# Designing a minibinder against an Algihabitans YdbL family protein

The surface that this 64-residue minibinder covered was a largely helical patch of a YdbL family protein from Algihabitans, where tyrosines and aliphatic side chains lay among charged and polar ones. All structures and outcomes here were computed predictions, not measurements.

Target sequence: MPMTRRIFLRRSAGTAATLTVGFLVGGTLLAGGPGAALAQSAEDLKRRGLAGENLNGFLVARDSSVNARVNAINAERSEVYRQRAAQQGVDAATIGQIYAREIIEASPAGTWYQSSGGQWVQK

Starting binder: QRRILSDEELFAGAPLYLTRILNPKAEFSPEEEKIYRDFLENLSESEREEAMRAYIREMAAMLQ

The predicted pose of the binder on its target:
């Protein structure tokens, strides 16, 4: 297996070292606190048709019942894009656009996504 | 292709390769330049593209 969960070890070393204490507090509160009962992965929301992907690397709610969860996921994604952009000397929007294609390709069959014109397309 | 790069070397080099595509004037530290050069010199063009896509897929998977 050329790529193992050892990326998690790299992330643990780097992320754990900074502790992303702010991220951990914020992320833990978003993922572990009251949101734990509402914690739904992007994959889960996409599989149920409640959210879809756009070409900028963000989820878009398809049902208002998931707006808060979609916003939380997008806040986490936005921070990842910002960190990668800083490391690579490019805009965060550019990172999001690059990741969008791979996110959509990796998404479950039947996932909704927005085309360049903003129209919903189903995988 | 001189030597087989480890998975660790591939995932260190892939983001630098992506960075140079996006920002050709990116300044790398001497250590980063060595990683980048090893990546270029030991992989074919198609292997570099595959490593870059694999890197992006792994990073994107963390967002699911």
């Amino acid at each position: 297996m050329p790529m193992t969960r050892r990326i998690f070890l790299r992330r643990s070393a780097g992320t754990a070292a900074t502790l992303t204490v702010g991220f951990l507090v914020g992320g833990t509160l978003l993922a572990g606190g009251p949101g734990a009962a509402l914690a739904q992965s992007a994959e889960d929301l996409k599989r149920r048709g409640l959210a879809g992907e756009n070409l900028n690397g963000f989820l878009v709610a398809r049902d208002s019942s998931v707006n808060a969860r979609v916003n939380a996921i997008n806040a986490e994604r936005s921070e990842v894009y910002r960190q990668r952009a800083a490391q690579q000397g490019v805009d965060a929007a550019t990172i999001g656009q690059i990741y969008a294609r791979e996110i959509i390709e990796a998404s479950p069959a039947g996932t909704w996504y927005q085309s360049s014109g903003g129209q919903w397309v189903q995988k | 292709q001189r030597r087989i790069l480890s998975d660790e070397e591939l995932f260190a080099g892939a983001p630098l390769y992506l960075t140079r595509i996006l920002n050709p004037k990116a300044e790398f530290s001497p250590e980063e330049e060595k990683i980048y050069r090893d990546f270029l010199e030991n992989l074919s063009e198609s292997e570099r593209e595959e490593a870059m896509r694999a890197y992006i897929r792994e990073m994107a998977a963390m967002l699911q």

Initially, the binder's third helix ran along target Ile98, Tyr99 and Glu102, ending beside Arg77, Val80 and Tyr81. Its first helix and the following loop met target Gln88, Gly89 and Val90. Each trial made replacements in the working design, the best binder so far, which changed only when a variant was predicted to beat it.

## R57P + E58I

In the binder's third helix, Arg57 grazed target Glu102, and Glu58 had no stable partner. Relative to the starting design, R57P + E58I was predicted to strongly disfavor complex formation. The variant could not be placed reliably on the target. Proline lacks a backbone amide hydrogen and may have disrupted the helix, though its effect was not isolated.

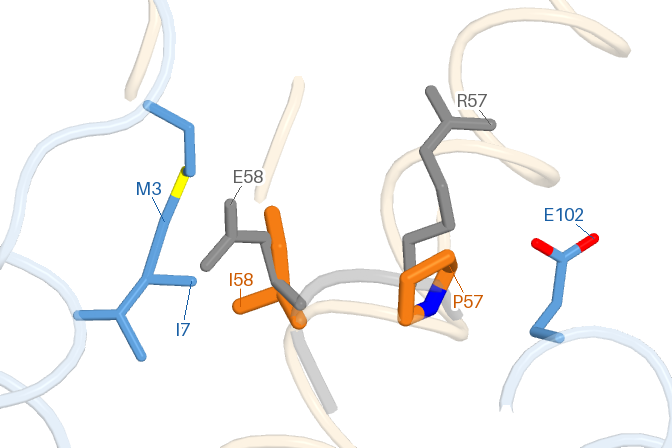
R57P + E58I laid onto the earlier pose near target Met3, Ile7 and Glu102, with old side chains gray, new ones orange and target residues blue. Only one of the repeated predictions is pictured each time, with dashes for its possible hydrogen bonds; a bond that most other predictions lack is treated as absent in the text.

## M59E

Binder Met59, in the third helix, rested against target Tyr99. M59E was predicted to benefit binding and entered the working design. Glu59 kept that contact, hydrogen-bonded to the tyrosine and formed a salt bridge with target Arg84. The binder moved, gaining contacts at both ends while Arg53 lost its bridge to target Glu102. The carboxylate probably suited these polar neighbors better than methionine had.

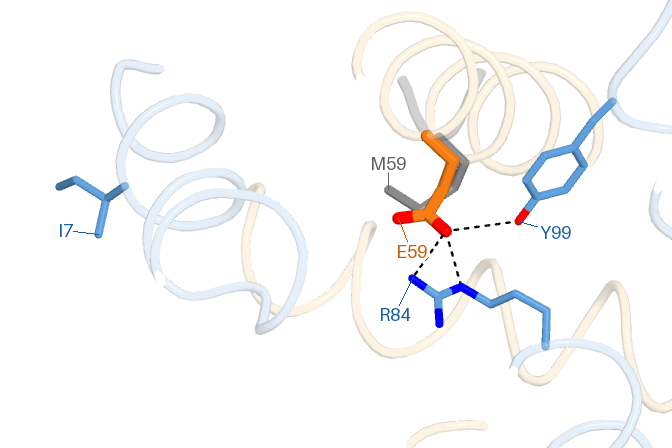
M59E with target Ile7, Arg84 and Tyr99.

## P15E + R53K

Binder Pro15, in the first helix, only brushed target Gln88, as Arg53 did target Glu102. Predicted binding strength for P15E + R53K was about level with the working design. Both new side chains remained marginal to the interface, which may explain the indifference.

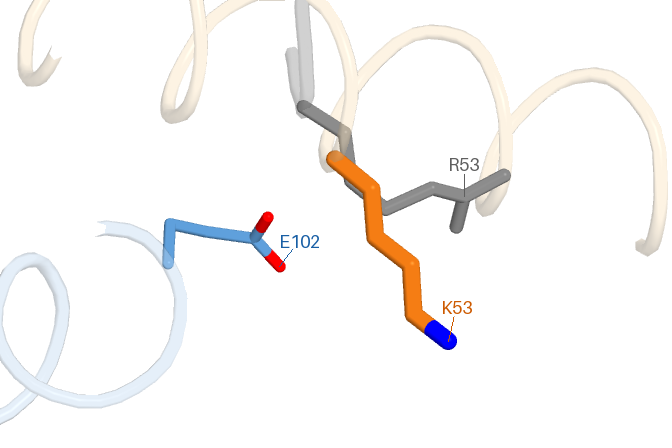
R53K with target Glu102.

## R53K + A60V

Binder Arg53 still skimmed target Glu102, while Ala60, further along the helix, lay against Glu102 and Ile103. R53K + A60V was predicted to outperform the working design, and both replacements were kept. Lys53 now formed salt bridges with target Glu102 and Glu105, and Val60 extended alanine's contacts to Tyr99, although some packing elsewhere lapsed. Valine plausibly filled the space better and helped position the lysine, but it was never tested alone.

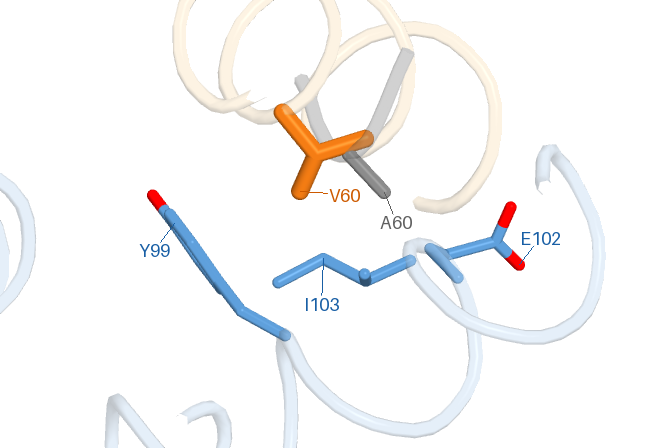
A60V with target Tyr99, Glu102 and Ile103.

## L5W + K53N

Binder Leu5, in the opening loop, had no lasting contact, whereas Lys53 bridged to target Glu102 and Glu105. Relative to the working design, L5W + K53N was predicted to disfavor complex formation. Trp5 reached target Ile7, but the short, neutral Asn53 only grazed Arg101 and Glu102. Losing the salt bridges probably outweighed the new packing.

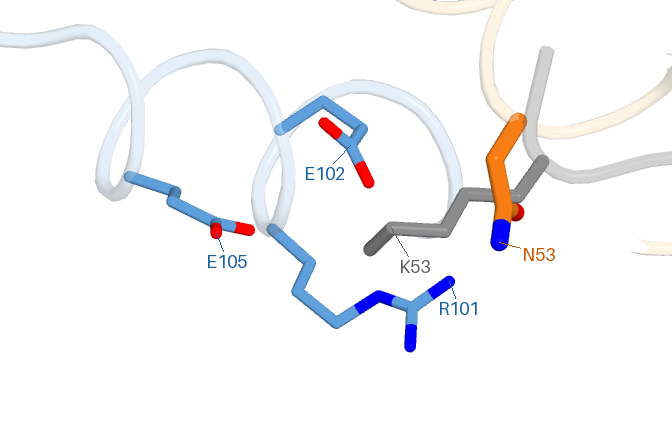
K53N with target Arg101, Glu102 and Glu105.

## L5Y + S6E

Neither Leu5 nor Ser6 in the binder's opening loop engaged the target consistently. L5Y + S6E was predicted to be roughly neutral for binding. The binder resettled with small gains elsewhere, but both new side chains stayed clear of the target, suggesting tolerant positions.

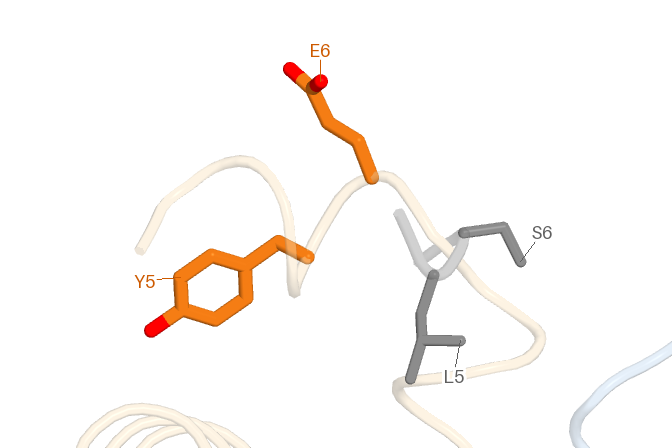
L5Y + S6E with the old binder laid onto the new pose and no target residue near enough to draw.

## E59L

Binder Glu59 held target Arg84 by a salt bridge and Tyr99 by a hydrogen bond. Predicted binding strength for E59L was far lower than for the working design. Leucine still touched both residues but could make neither bond, and binder Lys53 lost its bridge to target Glu102. Packing alone appeared insufficient here, consistent with the earlier gain over methionine.

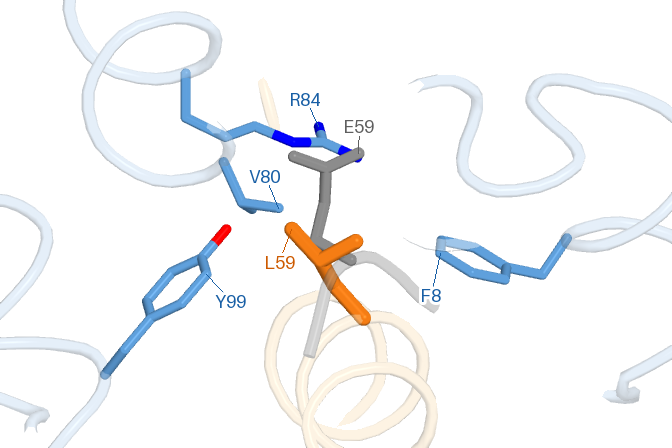
E59L with target Phe8, Val80, Arg84 and Tyr99.

## Y55I + E58N

In the binder's third helix, Tyr55 lightly touched target Arg84 and Tyr99, and Glu58 skirted Arg10 and Arg11. Y55I + E58N was predicted to underperform the working design by a wide margin. Ile55 lost contact, and Asn58 merely brushed target Phe8. The binder's Lys53 bridge to Glu102 and Leu63 backbone bond to Arg77 also disappeared. The helix may have been less well supported, but either replacement could have been responsible.

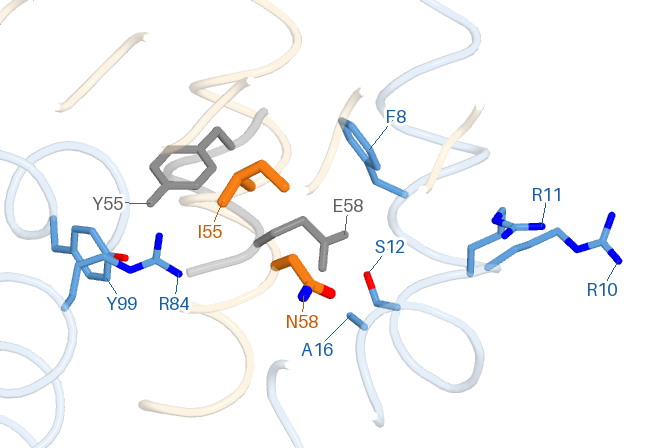
Y55I + E58N with target Phe8, Arg10, Arg11, Arg84 and Tyr99.

## E58D

Binder Glu58 had only glancing contact with target Arg10 and Arg11. In the prediction, E58D left complex formation essentially unaffected. Asp58 lay against target Arg6 in a shifted pose. With the negative charge preserved, side-chain length apparently mattered little.

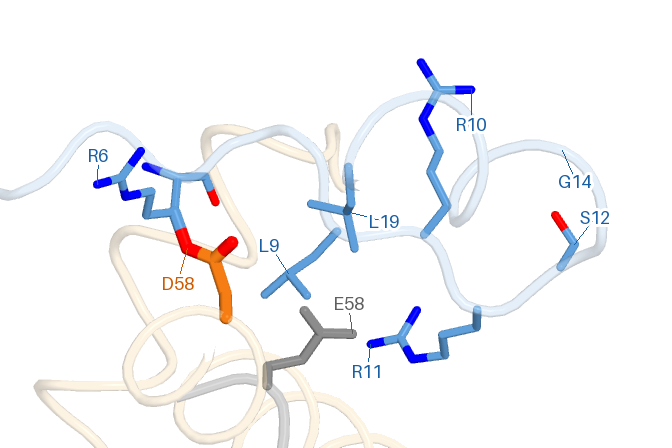
E58D with target Arg6, Arg10 and Arg11.

## K53F + V60L

Binder Lys53 paired with target Glu102 and Glu105, and Val60 nestled against Tyr99, Glu102 and Ile103. K53F + V60L was predicted to be severely detrimental to binding. No dependable bound arrangement emerged. Phenylalanine could not form salt bridges, and leucine may have crowded a site that accommodated alanine and valine; the trial did not separate these effects.

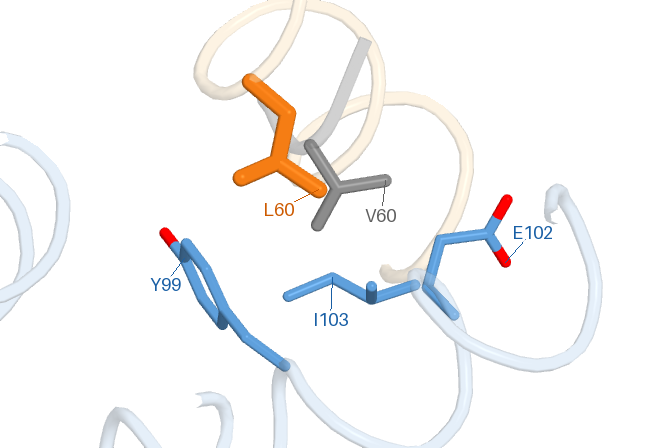
V60L with target Tyr99, Glu102 and Ile103.

## L63R

Binder Leu63, ending the third helix, sat against target Arg77, Val80 and Tyr81, with its backbone hydrogen-bonded to Arg77. Predicted binding strength for L63R was far below that of the working design. The binder docked differently, leaving Arg63 near the like charge of target Arg101. The original site, largely nonpolar and bordered by arginine, probably could not accept a positive side chain.

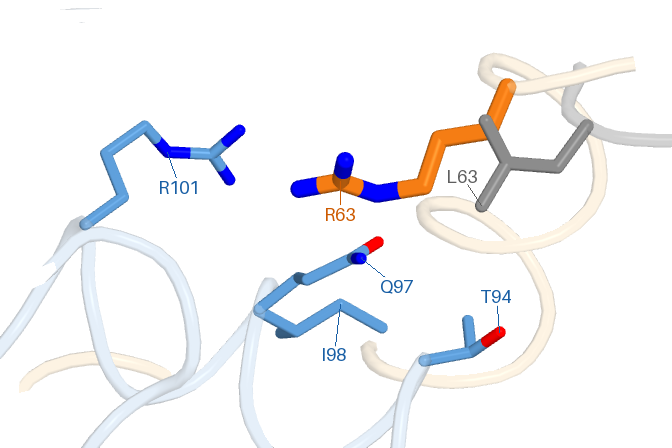
L63R with target Thr94, Gln97, Ile98 and Arg101, the old binder laid onto the new pose.

## D7W + R57W

Binder Asp7, in the first helix, grazed target Arg6, Ile7 and Arg10, while Arg57 bridged to Glu102 and touched Ala106. D7W + R57W was predicted to fall far short of the working design. Trp7 met target Phe8 and Arg11, and Trp57 kept only the Ala106 contact. Binder Lys53 also lost its bridge to Glu102, and Val60 and Gln64 each lost an interaction. The added bulk probably could not compensate for the missing charge pairs.

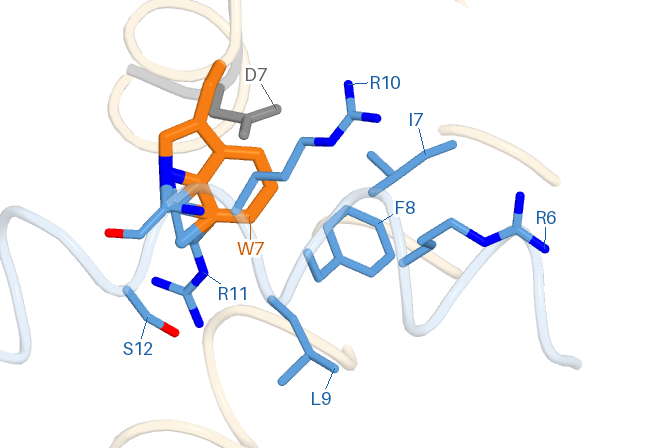
D7W with target Arg6, Ile7, Phe8, Arg10 and Arg11.

## F11I + M52K

Binder Phe11 and Met52, in the first and third helices, had no persistent target contacts. Relative to the working design, F11I + M52K was predicted to favor complex formation, and both replacements were carried forward. The binder shifted, yet neither new residue engaged the target, so the contacts did not explain the gain.

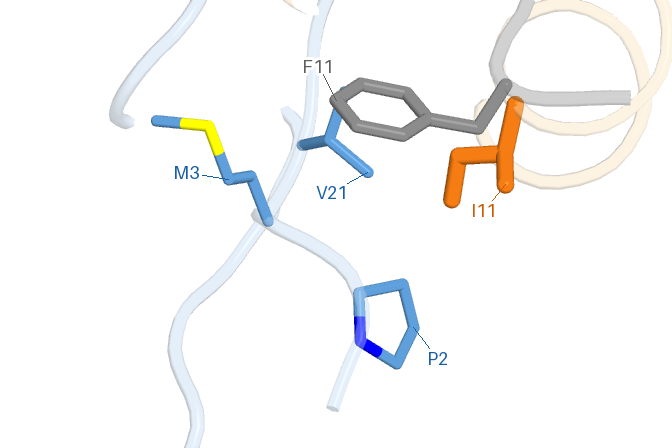
F11I with target Pro2, Met3 and Val21, the old binder laid onto the new pose.

## L18F + Q64E

Binder Leu18, in the first helix, skimmed target Gln88. Terminal Gln64 made backbone hydrogen bonds with target Ala42 and Glu43 and also bonded to Lys46. L18F + Q64E was predicted to be about neutral for binding. Phe18 contacted target Gln88, Ile98 and Tyr99, while Glu64 formed a salt bridge with Lys46 but approached target Glu43 and Glu53. Repulsion, and the loss of binder Asn23's bond to target Gly89, may have offset the gains.

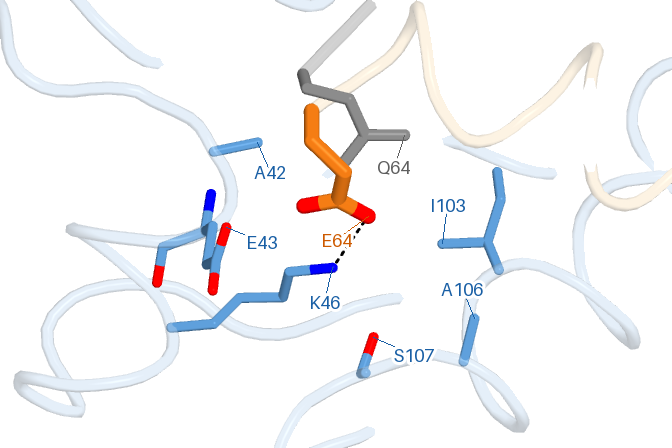
Q64E with target Ala42, Glu43 and Lys46.

## L18F + T19K

In the binder's first helix, Leu18 brushed target Gln88 and Thr19 leaned on it. Predicted binding strength for L18F + T19K was lower than for the working design. Phe18 again reached target Ile98 and Tyr99, and Lys19 hydrogen-bonded to Gln87 and Gln88. However, binder Asn23 lost its bond to target Gly89, and Lys53 its bridge to Glu102. The local gains apparently came at the expense of the overall fit.

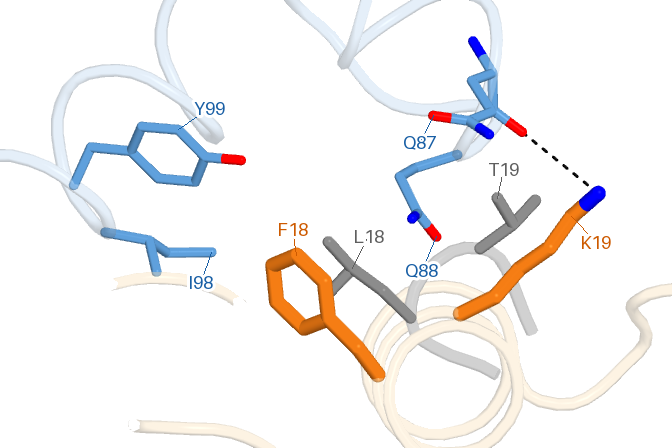
L18F + T19K with target Gln87, Gln88, Ile98 and Tyr99.

## E59R

Binder Glu59 was bonded to target Arg84 and Tyr99. E59R was predicted to underperform the working design. Arginine touched both residues but lost the bonds and set a positive charge beside Arg84, again pointing to a preference for acid. New contacts elsewhere, including hydrogen bonds to target Gln88, may explain why the decline was smaller than with leucine.

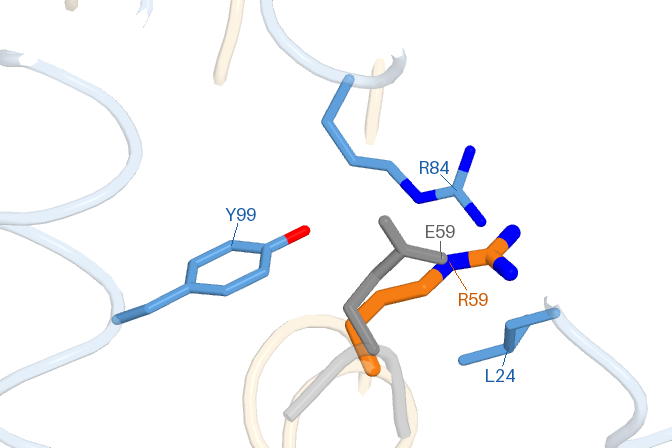
E59R with target Leu24, Arg84 and Tyr99.

## E27K + Q64E

Binder Glu27, in a loop, had no regular partner, while Gln64 hydrogen-bonded to target Ala42, Glu43 and Lys46. E27K + Q64E was predicted to leave complex formation largely unaffected. Lys27 remained unengaged, and binder Leu63 lost its backbone bond to target Arg77. Glu64 again paired with target Lys46 beside Glu43, where attraction and repulsion may have cancelled.

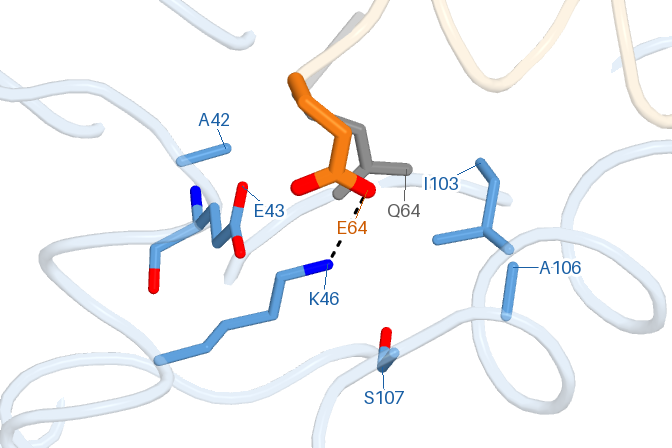
Q64E with target Ala42, Glu43, Lys46 and Ser107.

## D7E + E50A

Binder Asp7 by now formed a salt bridge with target Arg5, while Glu50, in the third helix, had no steady partner. D7E + E50A was predicted to be roughly neutral for binding. Neither new residue held a contact, and binder Arg57 slipped off target Ala106. The bridge to Arg5 therefore seemed dispensable.

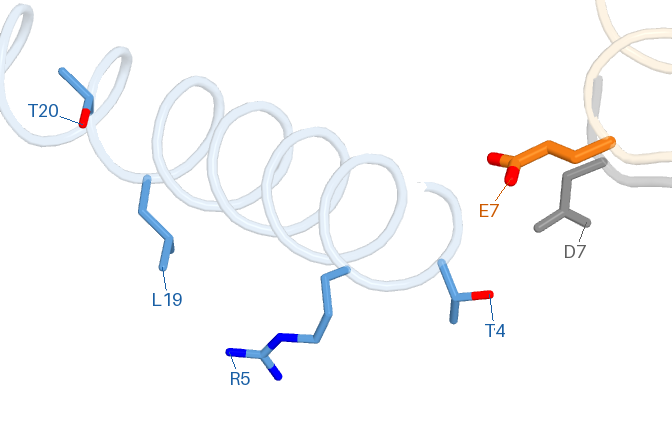
D7E with target Thr4, Arg5, Leu19 and Thr20.

## The resulting design

The best design combined F11I, M52K, R53K, M59E and A60V. It was predicted to bind far better than the starting design, with a confidently modelled interface.

Final binder: QRRILSDEELIAGAPLYLTRILNPKAEFSPEEEKIYRDFLENLSESEREEAKKAYIREEVAMLQ

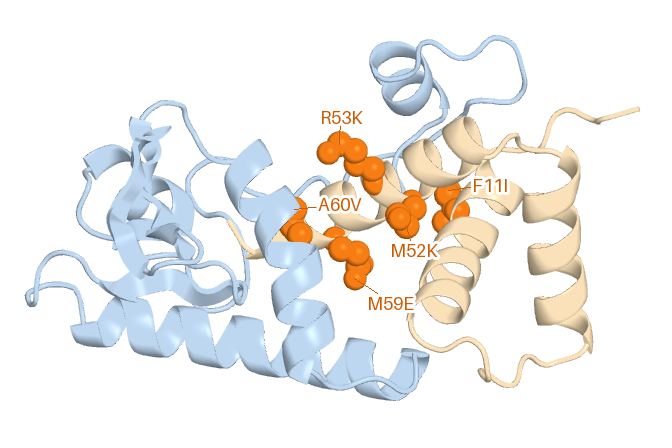
The final complex, with the target pale blue, the binder pale orange and side chains that differ from the start as orange spheres.

## What the target wants from a binder

The predictions favored an interface carried by the binder's third helix. The clearest preferences, from single replacements, were glutamate at position 59, facing target Arg84 and Tyr99, and leucine over arginine at 63, against Arg77, Val80 and Tyr81. Paired replacements suggested positive side chains at 53 and 57 for target Glu102 and Glu105, and a compact hydrophobic residue such as valine at 60, against Tyr99 and Ile103.

Binder Ile56 added packing against target Tyr99 and Glu102, while Thr19, Leu22 and Asn23 covered Gln88, Gly89 and Ile98. Position 58 tolerated either acid, and 64 appeared to accept glutamine or glutamate. Ile11 and Lys52 were favored together, for reasons that remained unclear.

The predictions argued against nonpolar or positive residues at 59 and arginine at 63. More tentatively, they disfavored proline within the third helix, loss of charge at 53 or 57, extra bulk at 60, and replacing Tyr55 and Glu58 together. New peripheral contacts did not make up for weakening the charge pairs along the third helix.